The target is a two-component transcriptional regulator of the LuxR family from Chitinophagaceae, possibly represented here by only one of its domains.

Target sequence: MPDTRYIAIVDDHTMFRKGLAALVNLFPRYEVLFQASDGREMIERLKYQRLPDIILLDVTMPRMDGYEAAEWLRQHQPDIHVLALSTMESEIAIIKMIRHGAKGYILKDAEPEELKLAFDEVCSRGFFFNDLVTRKVMQSISQLVNENSPLHALVKLSQRELEFIRRACSEKSYQEIAKEMFVSERTVDGYREALFRKLNVSTRVGLVLYAVKHNLVVI

Starting design, a minibinder of 63 residues: MKKLKYRIEIYKNEDDGTYTVEVELKYGKVSFRLRKTTDDKREARYHAIRAVIEFLQAVEEAQ

Predicted structure:
């Protein structure tokens, strides 16, 4: 395979992103095509440049997070291989990135040799998942019956219910939450009633305690 | 209370050195079954990963 493979790096941490680009440019037959600080910048650059073979995509980014960026790529540029790059080894982050089309998941503390291997494997096989990531995915199955698990909540609750929970973990009134979510107060009552039923809680305090216990929010 | 049943096994076939992945997943009304033989362990692992992801998505959609 004589041809150079092109890499794009999408990450909001400037020093890390620049250091990673320098490292990648040392790999034989790989070259960084462009860098972007978020998903929106990534999309703009894809309009005006040749397409990369691989996008290294940070999971946690402002404005357009890694899940949203991966989903956009799955829908609009499915031939580009997405490798998730994250400090998180959480089952939820891994599952969501793969669901949104990531072909691999690499921790940011991986050795350079593992990153090169991931590039080689994705280009030749179409995927790269190491043993740790594989174990996390397999372990996620047993979490379905564990009502204390963040994965159980993710499977059980809708996206709008999760948005409501996050906003309810504050001092905001239900009226303020409804306004922020662009719904009626009646709709917010519906979310609240559904969540009380689904999570077997009876008060807003109970809802907040559930969310903190299951890592649905960070206080 | 819904019951989770699962079996995920990857094993090497002694006769030809290939790998077989077997997946059986069931939660509530959702079930998924896969048996596939591949040339190497990494491909078998990938099939197991995809099966789990598809199963979890199906469980979510059934709610």
């Amino acid at each position: 395979m004589p041809d150079t493979r092109y890499i794009a790096i999408v990450d909001d941490h400037t020093m890390f992103r620049k250091g990673l680009a320098a490292l990648v440019n040392l790999f034989p037959r790989y070259e960084v095509l462009f860098q972007a600080s978020d998903g929106r910048e990534m999309i703009e650059r894809l309009k005006y440049q040749r397409l990369p073979d691989i996008i290294l995509l940070d999971v946690t980014m402002p404005r357009m997070d890694g899940y949203e960026a991966a989903e956009w790529l799955r829908q609009h540029q499915p031939d580009i291989h997405v490798l998730a790059l994250s400090t998180m080894e959480s089952e939820i982050a891994i599952i969501k990135m793969i669901r949104h089309g990531a072909k691999g998941y690499i921790l940011k503390d991986a050795e350079p040799e593992e990153l090169k291997l991931a590039f080689d494997e994705v280009c030749s096989r179409g995927f790269f998942f190491n043993d740790l990531v594989t174990r996390k995915v397999m372990q996620s199955i047993s979490q379905l019956v564990n009502e204390n698990s963040p994965l159980h909540a993710l499977v059980k609750l809708s996206q709008r219910e999760l948005e409501f929970i996050r906003r309810a973990c504050s001092e905001k009134s239900y009226q303020e939450i409804a306004k922020e979510m662009f719904v009626s107060e009646r709709t917010v009552d519906g979310y609240r009633e559904a969540l009380f039923r689904k999570l077997n809680v009876s008060t807003r305090v109970g809802l907040v305690l559930y969310a903190v216990k299951h890592n649905l929010v960070v206080i | 209370m819904k019951k989770l049943k699962y079996r995920i096994e990857i094993y090497k076939n002694e006769d030809d050195g290939t790998y077989t992945v077997e997946v059986e997943l069931k939660y509530g009304k959702v079930s998924f079954r896969l048996r596939k033989t591949t040339d190497d362990k990494r491909e078998a692992r990938y099939h197991a990963i995809r099966a789990v992801i598809e199963f979890l998505q199906a469980v979510e959609e059934a709610q």

The site is largely helical. Its hydrophobic surface includes Ile95, Ile98, Val137, Met138, Ile141, Leu144, Val145 and Val155, together with the loop residues Phe127 and Phe129, while Arg99, Arg125 and Asp131 supply charge. The binder meets it with a helix, two strands and neighbouring loops. Residues numbered above 63 always belong to the target. All structures and effects on binding described here are computed, not measured. Each round alters the current lead, meaning the best design so far.

In the first round, Leu56→Ile is predicted to make the binder hold the target more tightly. Leu56, on the binder's helix, lies against the target's Ile95 and Leu144, whereas isoleucine reaches Leu151. The binder's Phe55 also takes over from Tyr27 in contacting Leu144. Moving the branch nearer the backbone seems to improve the fit while keeping the position hydrophobic. This variant becomes the current lead.

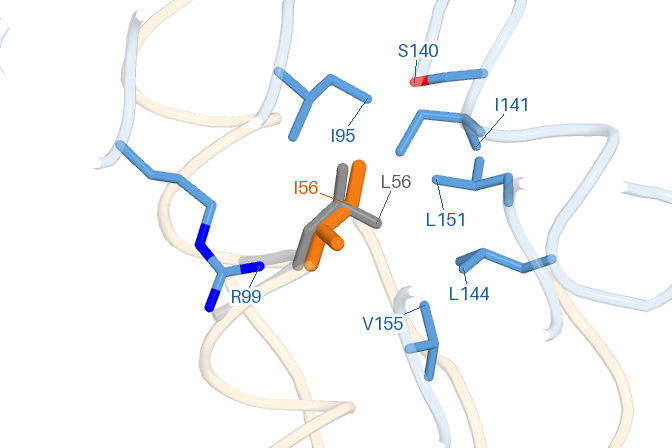
Leu56→Ile near the target's Ile95, Leu144 and Leu151, with the old side chain in gray, the new one in orange and target residues in blue. Each close-up shows one of several predicted models, with close polar atoms joined by dashes; the text counts only contacts that most of the models share.

The calculations place Ile56→Gln below the current lead. Glutamine forms a hydrogen bond to the target's Arg99 and touches Leu144, but gives up Leu151, and the binder's Val59 and Glu60 both leave Val155. The new bond probably cannot repay the cost of an amide in such nonpolar surroundings, and Ile56 stays.

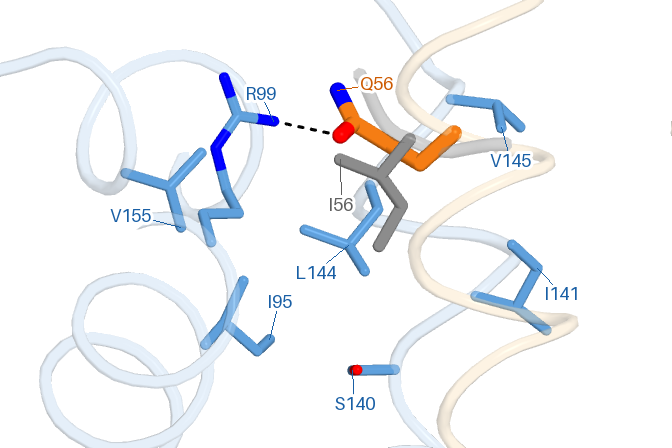
Ile56→Gln with the target's Arg99, Leu144 and Val155.

With Lys2→Asn + Asp40→Glu, predicted binding worsens, and the complex can no longer be modelled reliably. Both positions lie in binder loops: Lys2 has no consistent partner, while Asp40 forms a salt bridge with the target's Arg125. A longer acid might disturb that pairing, but the two effects cannot be separated. Neither replacement is kept.

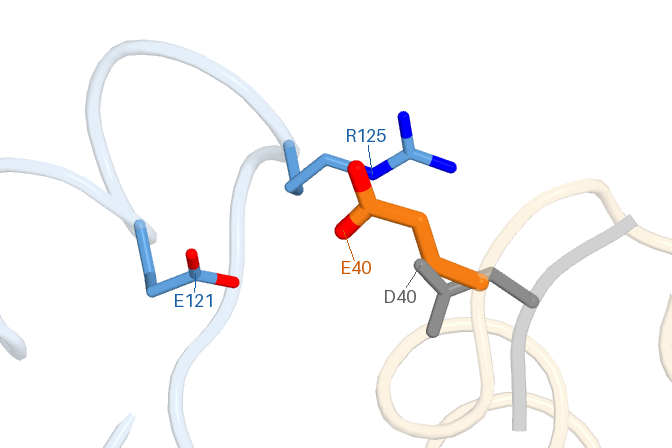
Asp40→Glu beside the target's Glu121 and Arg125.

A binder carrying Leu4→Phe + Ile53→Tyr is expected to bind far more loosely and is set aside. In the current lead, the loop residue Leu4 touches the target's Ile141 and Ser142, and the helical Ile53 sits against Ile95, Ile98 and Arg99. Either aromatic ring could crowd its surroundings, but the variant's placement is too uncertain to show which matters.

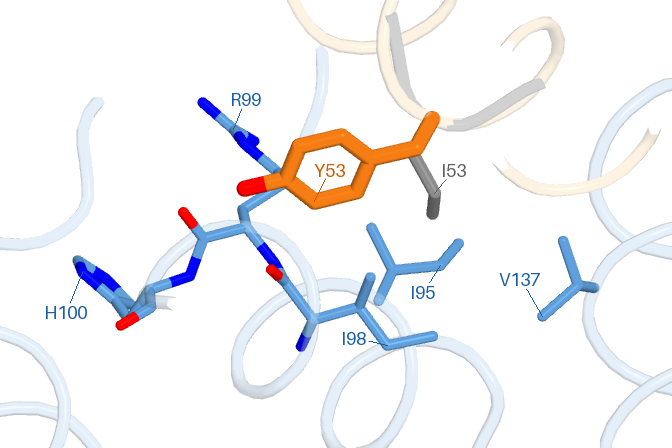
Ile53→Tyr near the target's Ile95, Ile98 and Arg99, with the variant laid onto the earlier design's pose.

Tyr46→Phe falls below the current lead in the predictions. Either ring on the binder's helix rests against the target's Phe127 and Phe129, and the one contact lost is elsewhere, between the binder's Gln57 and Arg99. The hydroxyl appears to contribute something these contacts do not reveal, and tyrosine is retained.

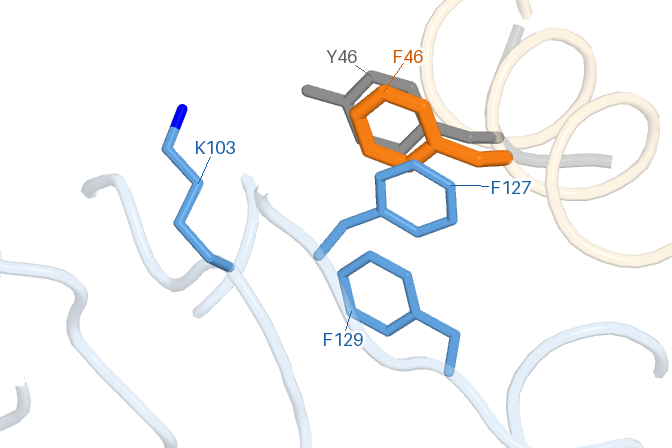
Tyr46→Phe against the target's Phe127 and Phe129.

Next comes Glu60→Asp, for which computed binding worsens. The shorter acid on the binder's helix keeps the salt bridge to the target's Arg99 but no longer touches Val155. Despite gains at Leu144 and Val145, the binder's Leu25, Ala48 and Ile53 lose contact with Ile141, Met138 and Ile95, respectively. Glutamate, which stays, may have the reach to pair with Arg99 without displacing the rest of the interface.

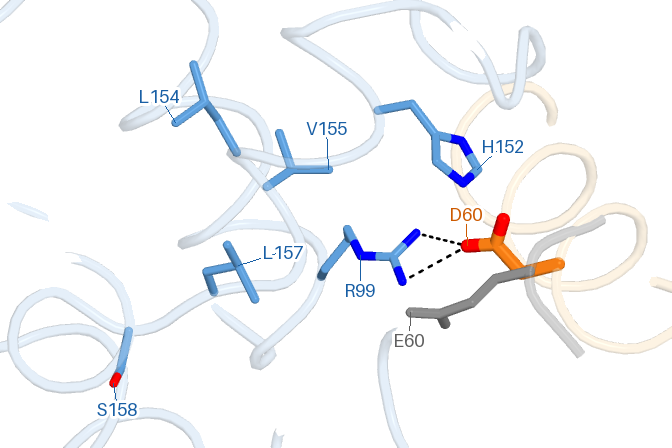
Glu60→Asp with the target's Arg99 and Val155.

Ile56→Met is predicted to bind much more loosely, leaving the current lead unchanged. Isoleucine contacts the target's Leu151, whereas the methionine variant yields no dependable arrangement of the two proteins. Hydrophobicity alone thus seems insufficient: methionine and glutamine are both long and flexible, and this position apparently prefers a compact, branched side chain.

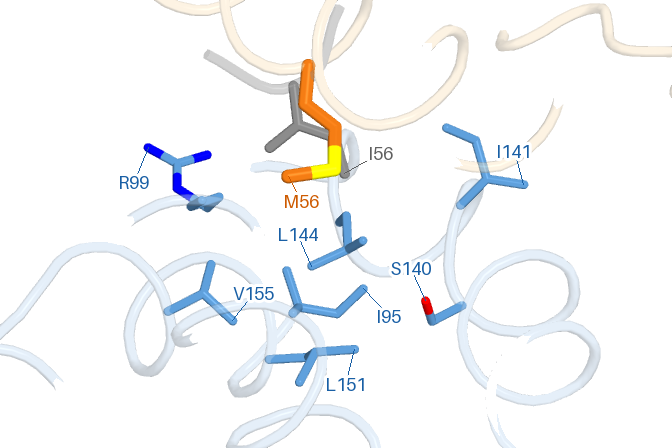
Ile56→Met among the target's Ile95, Leu144 and Leu151.

Modelling puts Leu4→Trp below the current lead. The indole keeps the target's Ile141 and exchanges Ser142 for Val145, but further away the binder's Ile56 loses Leu151 and Gln57 loses Arg99. Accommodating so large a ring in this loop may ease the helix away from its partners. The replacement is dropped.

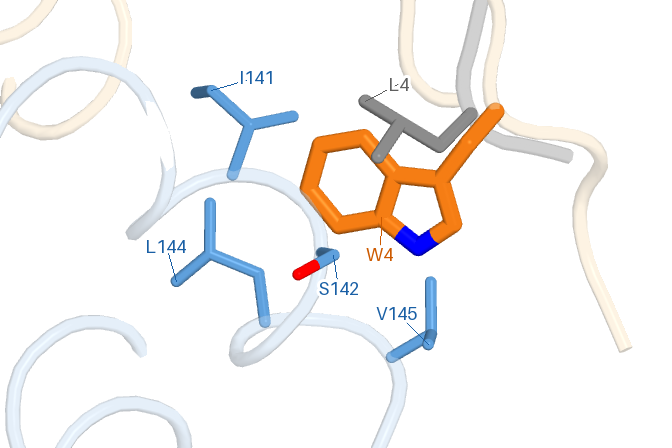
Leu4→Trp beside the target's Ile141, Ser142 and Val145.

For Ile49→Phe, predicted binding again worsens. The ring preserves this helical position's contacts with the target's Phe129, Thr134 and Val137 and adds Ile98. Although other contacts form around Leu144 and Val145, the binder's Leu25, Glu43 and Ala48 separate from Ile141, Phe127 and Met138, respectively. Extra bulk in the middle of the interface plausibly props its neighbours away, so Ile49 remains.

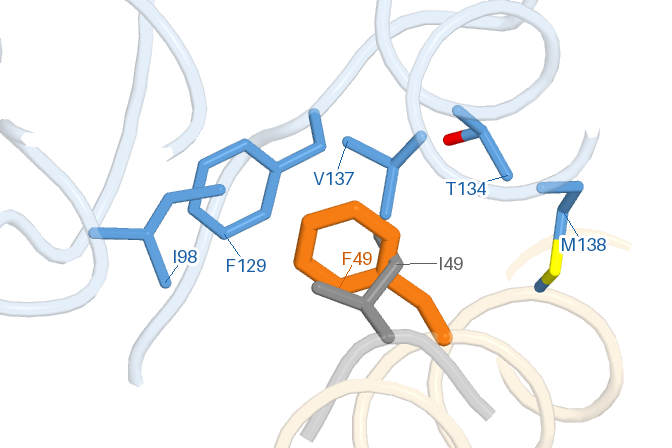
Ile49→Phe among the target's Ile98, Phe129, Thr134 and Val137.

Arg45→Gln is expected to bind the target more tightly. On the binder's helix, a salt bridge to the target's Asp131 becomes a hydrogen bond, and contact with Thr134 persists. At the far end, the binder's Gln63 gains a hydrogen bond to the backbone of Val155 and lies against Val155 and Lys156, while Glu60 releases Val155. The smaller donor may let the whole helix settle better. Gln45 joins Ile56 in the current lead.

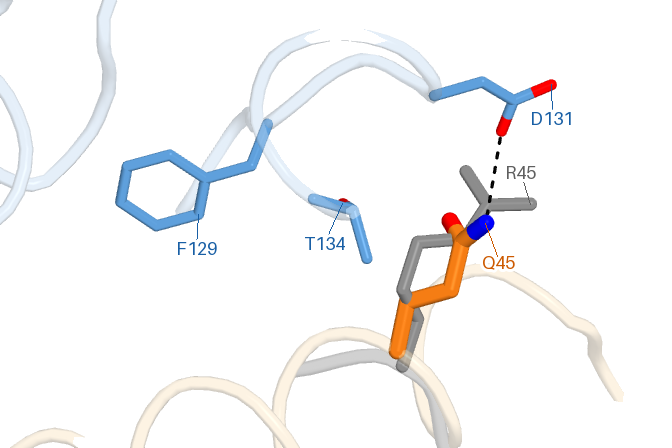
Arg45→Gln with the target's Asp131 and Thr134.

Applied to this new background, Tyr46→Phe is computed to lie far below the current lead. Tyrosine still rests on the target's Phe127 and Phe129, but without the hydroxyl the binder cannot be positioned with any certainty. The contacts offer no mechanism, yet the preference now holds in two backgrounds, and Tyr46 stays.

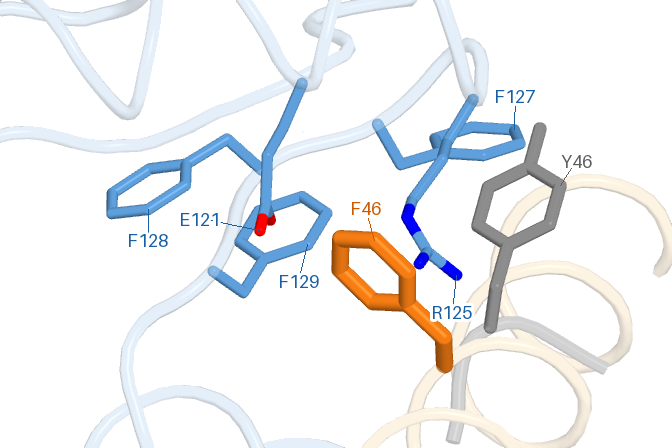
Tyr46→Phe near the target's Arg125, Phe127 and Phe129.

The replacement Gln45→His worsens modelled binding and is discarded. Histidine still touches the target's Thr134 but lacks the hydrogen bond to Asp131. Taken with the arginine result, this suggests that the position wants a donor of moderate length, flexible enough to aim at the carboxylate in a way that a rigid ring may not be.

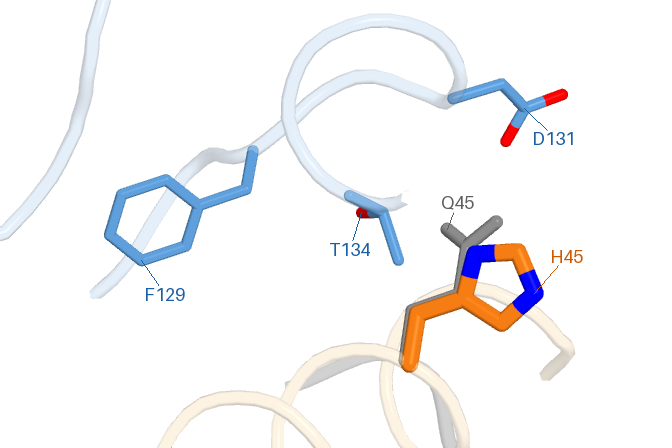
Gln45→His beside the target's Asp131 and Thr134.

With Val59→Arg, the binder is predicted to bind far more loosely. Valine, late in the helix, lies against the target's Val155; arginine instead forms a salt bridge with Glu147, and the binder shifts. Its Leu4 and Tyr6 leave Ile141 for Val145, and Ile8 moves onto Ile141. The ion pair seems to come at the cost of a better hydrophobic fit, and Val59 is kept.

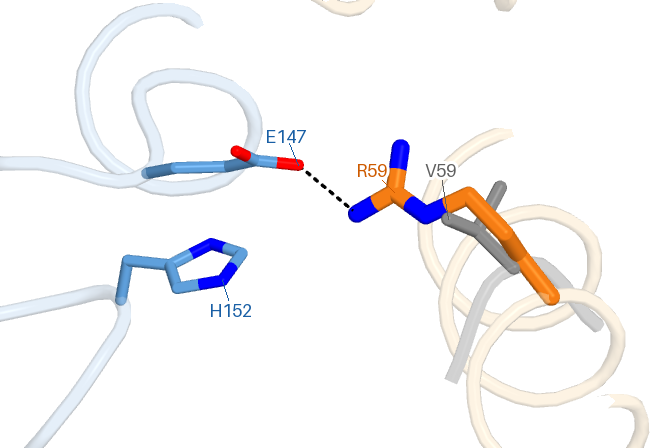
Val59→Arg with the target's Glu147 and His152, the old binder being laid onto the new pose.

The prediction for Tyr46→Phe + Gln63→Asn places it below the current lead. Phe46 keeps the aromatic contacts, and the terminal Asn63 keeps the hydrogen bond to the backbone of the target's Val155, but loses glutamine's close fit against Val155 and Lys156. The binder's Glu60 regains Val155, while Arg42 loses its salt bridge to Glu121. Because Tyr46→Phe is unfavourable alone, the effect of Asn63 remains unknown. Neither is carried forward.

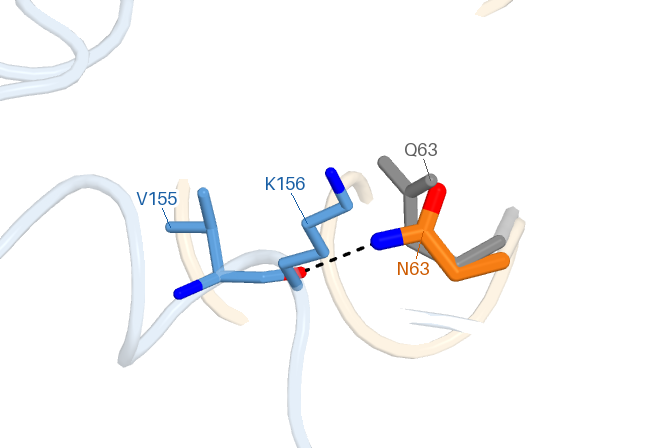
Gln63→Asn beside the target's Val155 and Lys156.

In the case of Leu4→Tyr, computed binding improves. The loop side chain moves from the target's Ile141 and Ser142 to Val145. On the binder's first strand, Tyr6 gains Leu144 and Val145 and Ile10 gains Met138, although Arg42 loses its salt bridge to Glu121. Tryptophan also reaches Val145, so the advantage more likely lies in how the smaller ring lets the strand approach the target. Tyr4 enters the current lead.

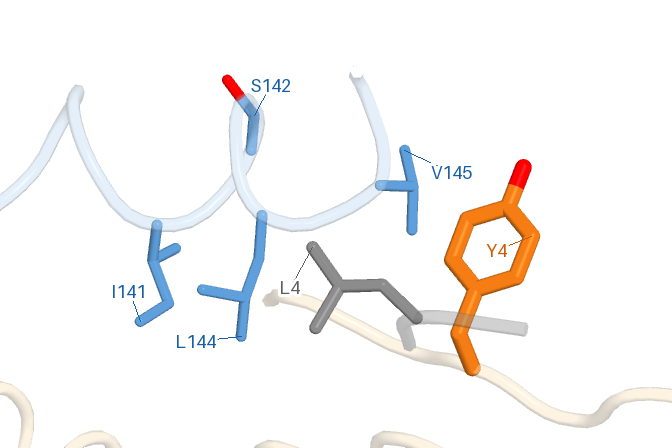
Leu4→Tyr with the target's Ile141, Ser142, Leu144 and Val145.

Ala48→Met is expected to bind much more loosely and is not adopted. Both side chains reach from the binder's helix to the target's Met138, but with methionine the binder's Ile10 loses Met138 and Tyr6 loses Ser142. Arg42 also trades Asp131 for Glu121, and Gln57 gains Arg99. Alanine probably leaves the room the neighbouring strand needs to close around Met138.

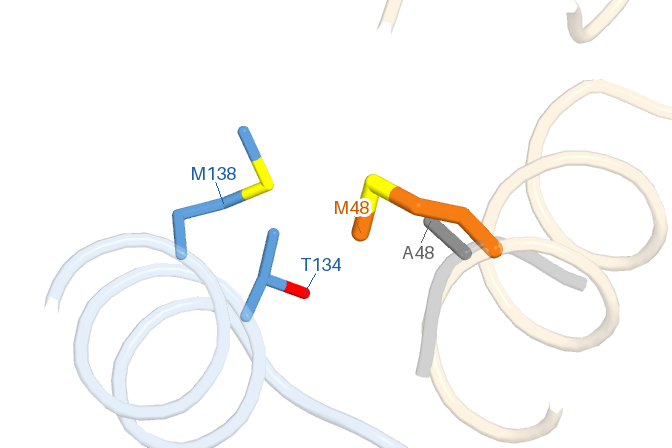
Ala48→Met next to the target's Thr134 and Met138.

The models rank Ile8→Leu + Arg42→Ala above the current lead, and both replacements are kept. On the strand, leucine preserves the contact with the target's Met138. On the helix, alanine only grazes Arg125 and Phe127, whereas arginine lies against Arg125 and pairs with Asp131. The binder's Tyr4 gains Leu144 as Tyr6 and Tyr27 release it, and Tyr6 also leaves Val145. Relief of repulsion from Arg125 or a better fit at Met138 could explain the gain, but neither replacement is tested alone.

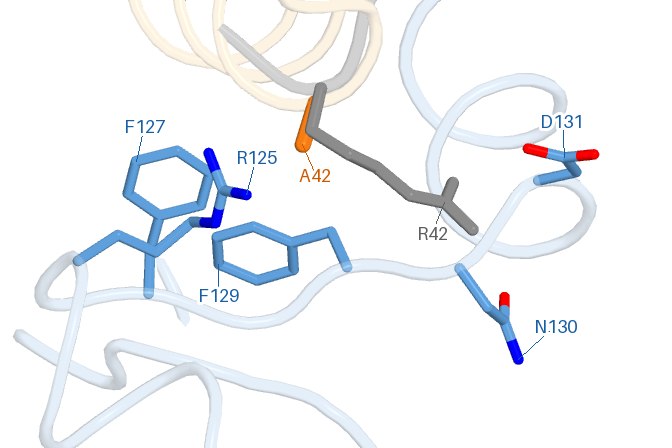
Arg42→Ala near the target's Arg125, Phe127 and Asp131.

This variant is the best design overall, carrying Leu4→Tyr + Ile8→Leu + Arg42→Ala + Arg45→Gln + Leu56→Ile. It is predicted to bind far better than the starting design, and its interface is modelled with confidence.

Final sequence: MKKYKYRLEIYKNEDDGTYTVEVELKYGKVSFRLRKTTDDKAEAQYHAIRAVIEFIQAVEEAQ

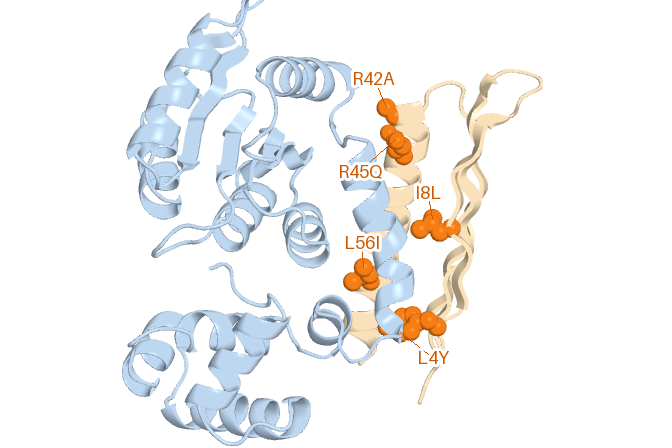
The whole final complex, with the target in pale blue, the binder in pale orange and the side chains that differ from the start as orange spheres.

The predictions favour a binder that covers this target's hydrophobic surface with closely fitting side chains. Along the helix, this means alanine at 48 against the target's Met138, isoleucine at 49 against Ile98, Phe129, Thr134 and Val137, isoleucine at 56 against Ile95 and Leu151, and valine at 59 against Val155. The binder's Val52, Ile53 and Phe55 complete that face, while Tyr6, Leu8, Ile10 and Leu25 on the strands cover Met138 and Ile141. Tyrosine is preferred both at 4, beside Leu144 and Val145, and at 46, against Phe127 and Phe129.

Among polar groups, the models favour glutamine at 45 for the target's Asp131 and glutamate at 60 for Arg99. The binder's Asp40, Lys41 and Gln57 also pair with Arg125, Asp131 and Arg99, respectively, though their individual worth is untested, and position 42 appears not to need a charge. The predictions argue against added bulk at 48 or 49, long flexible side chains at 56 or 59, tryptophan at 4, histidine at 45, a shorter acid at 60 and loss of the hydroxyl at 46. In these models, a new hydrogen bond or salt bridge does not pay when it disturbs the hydrophobic fit.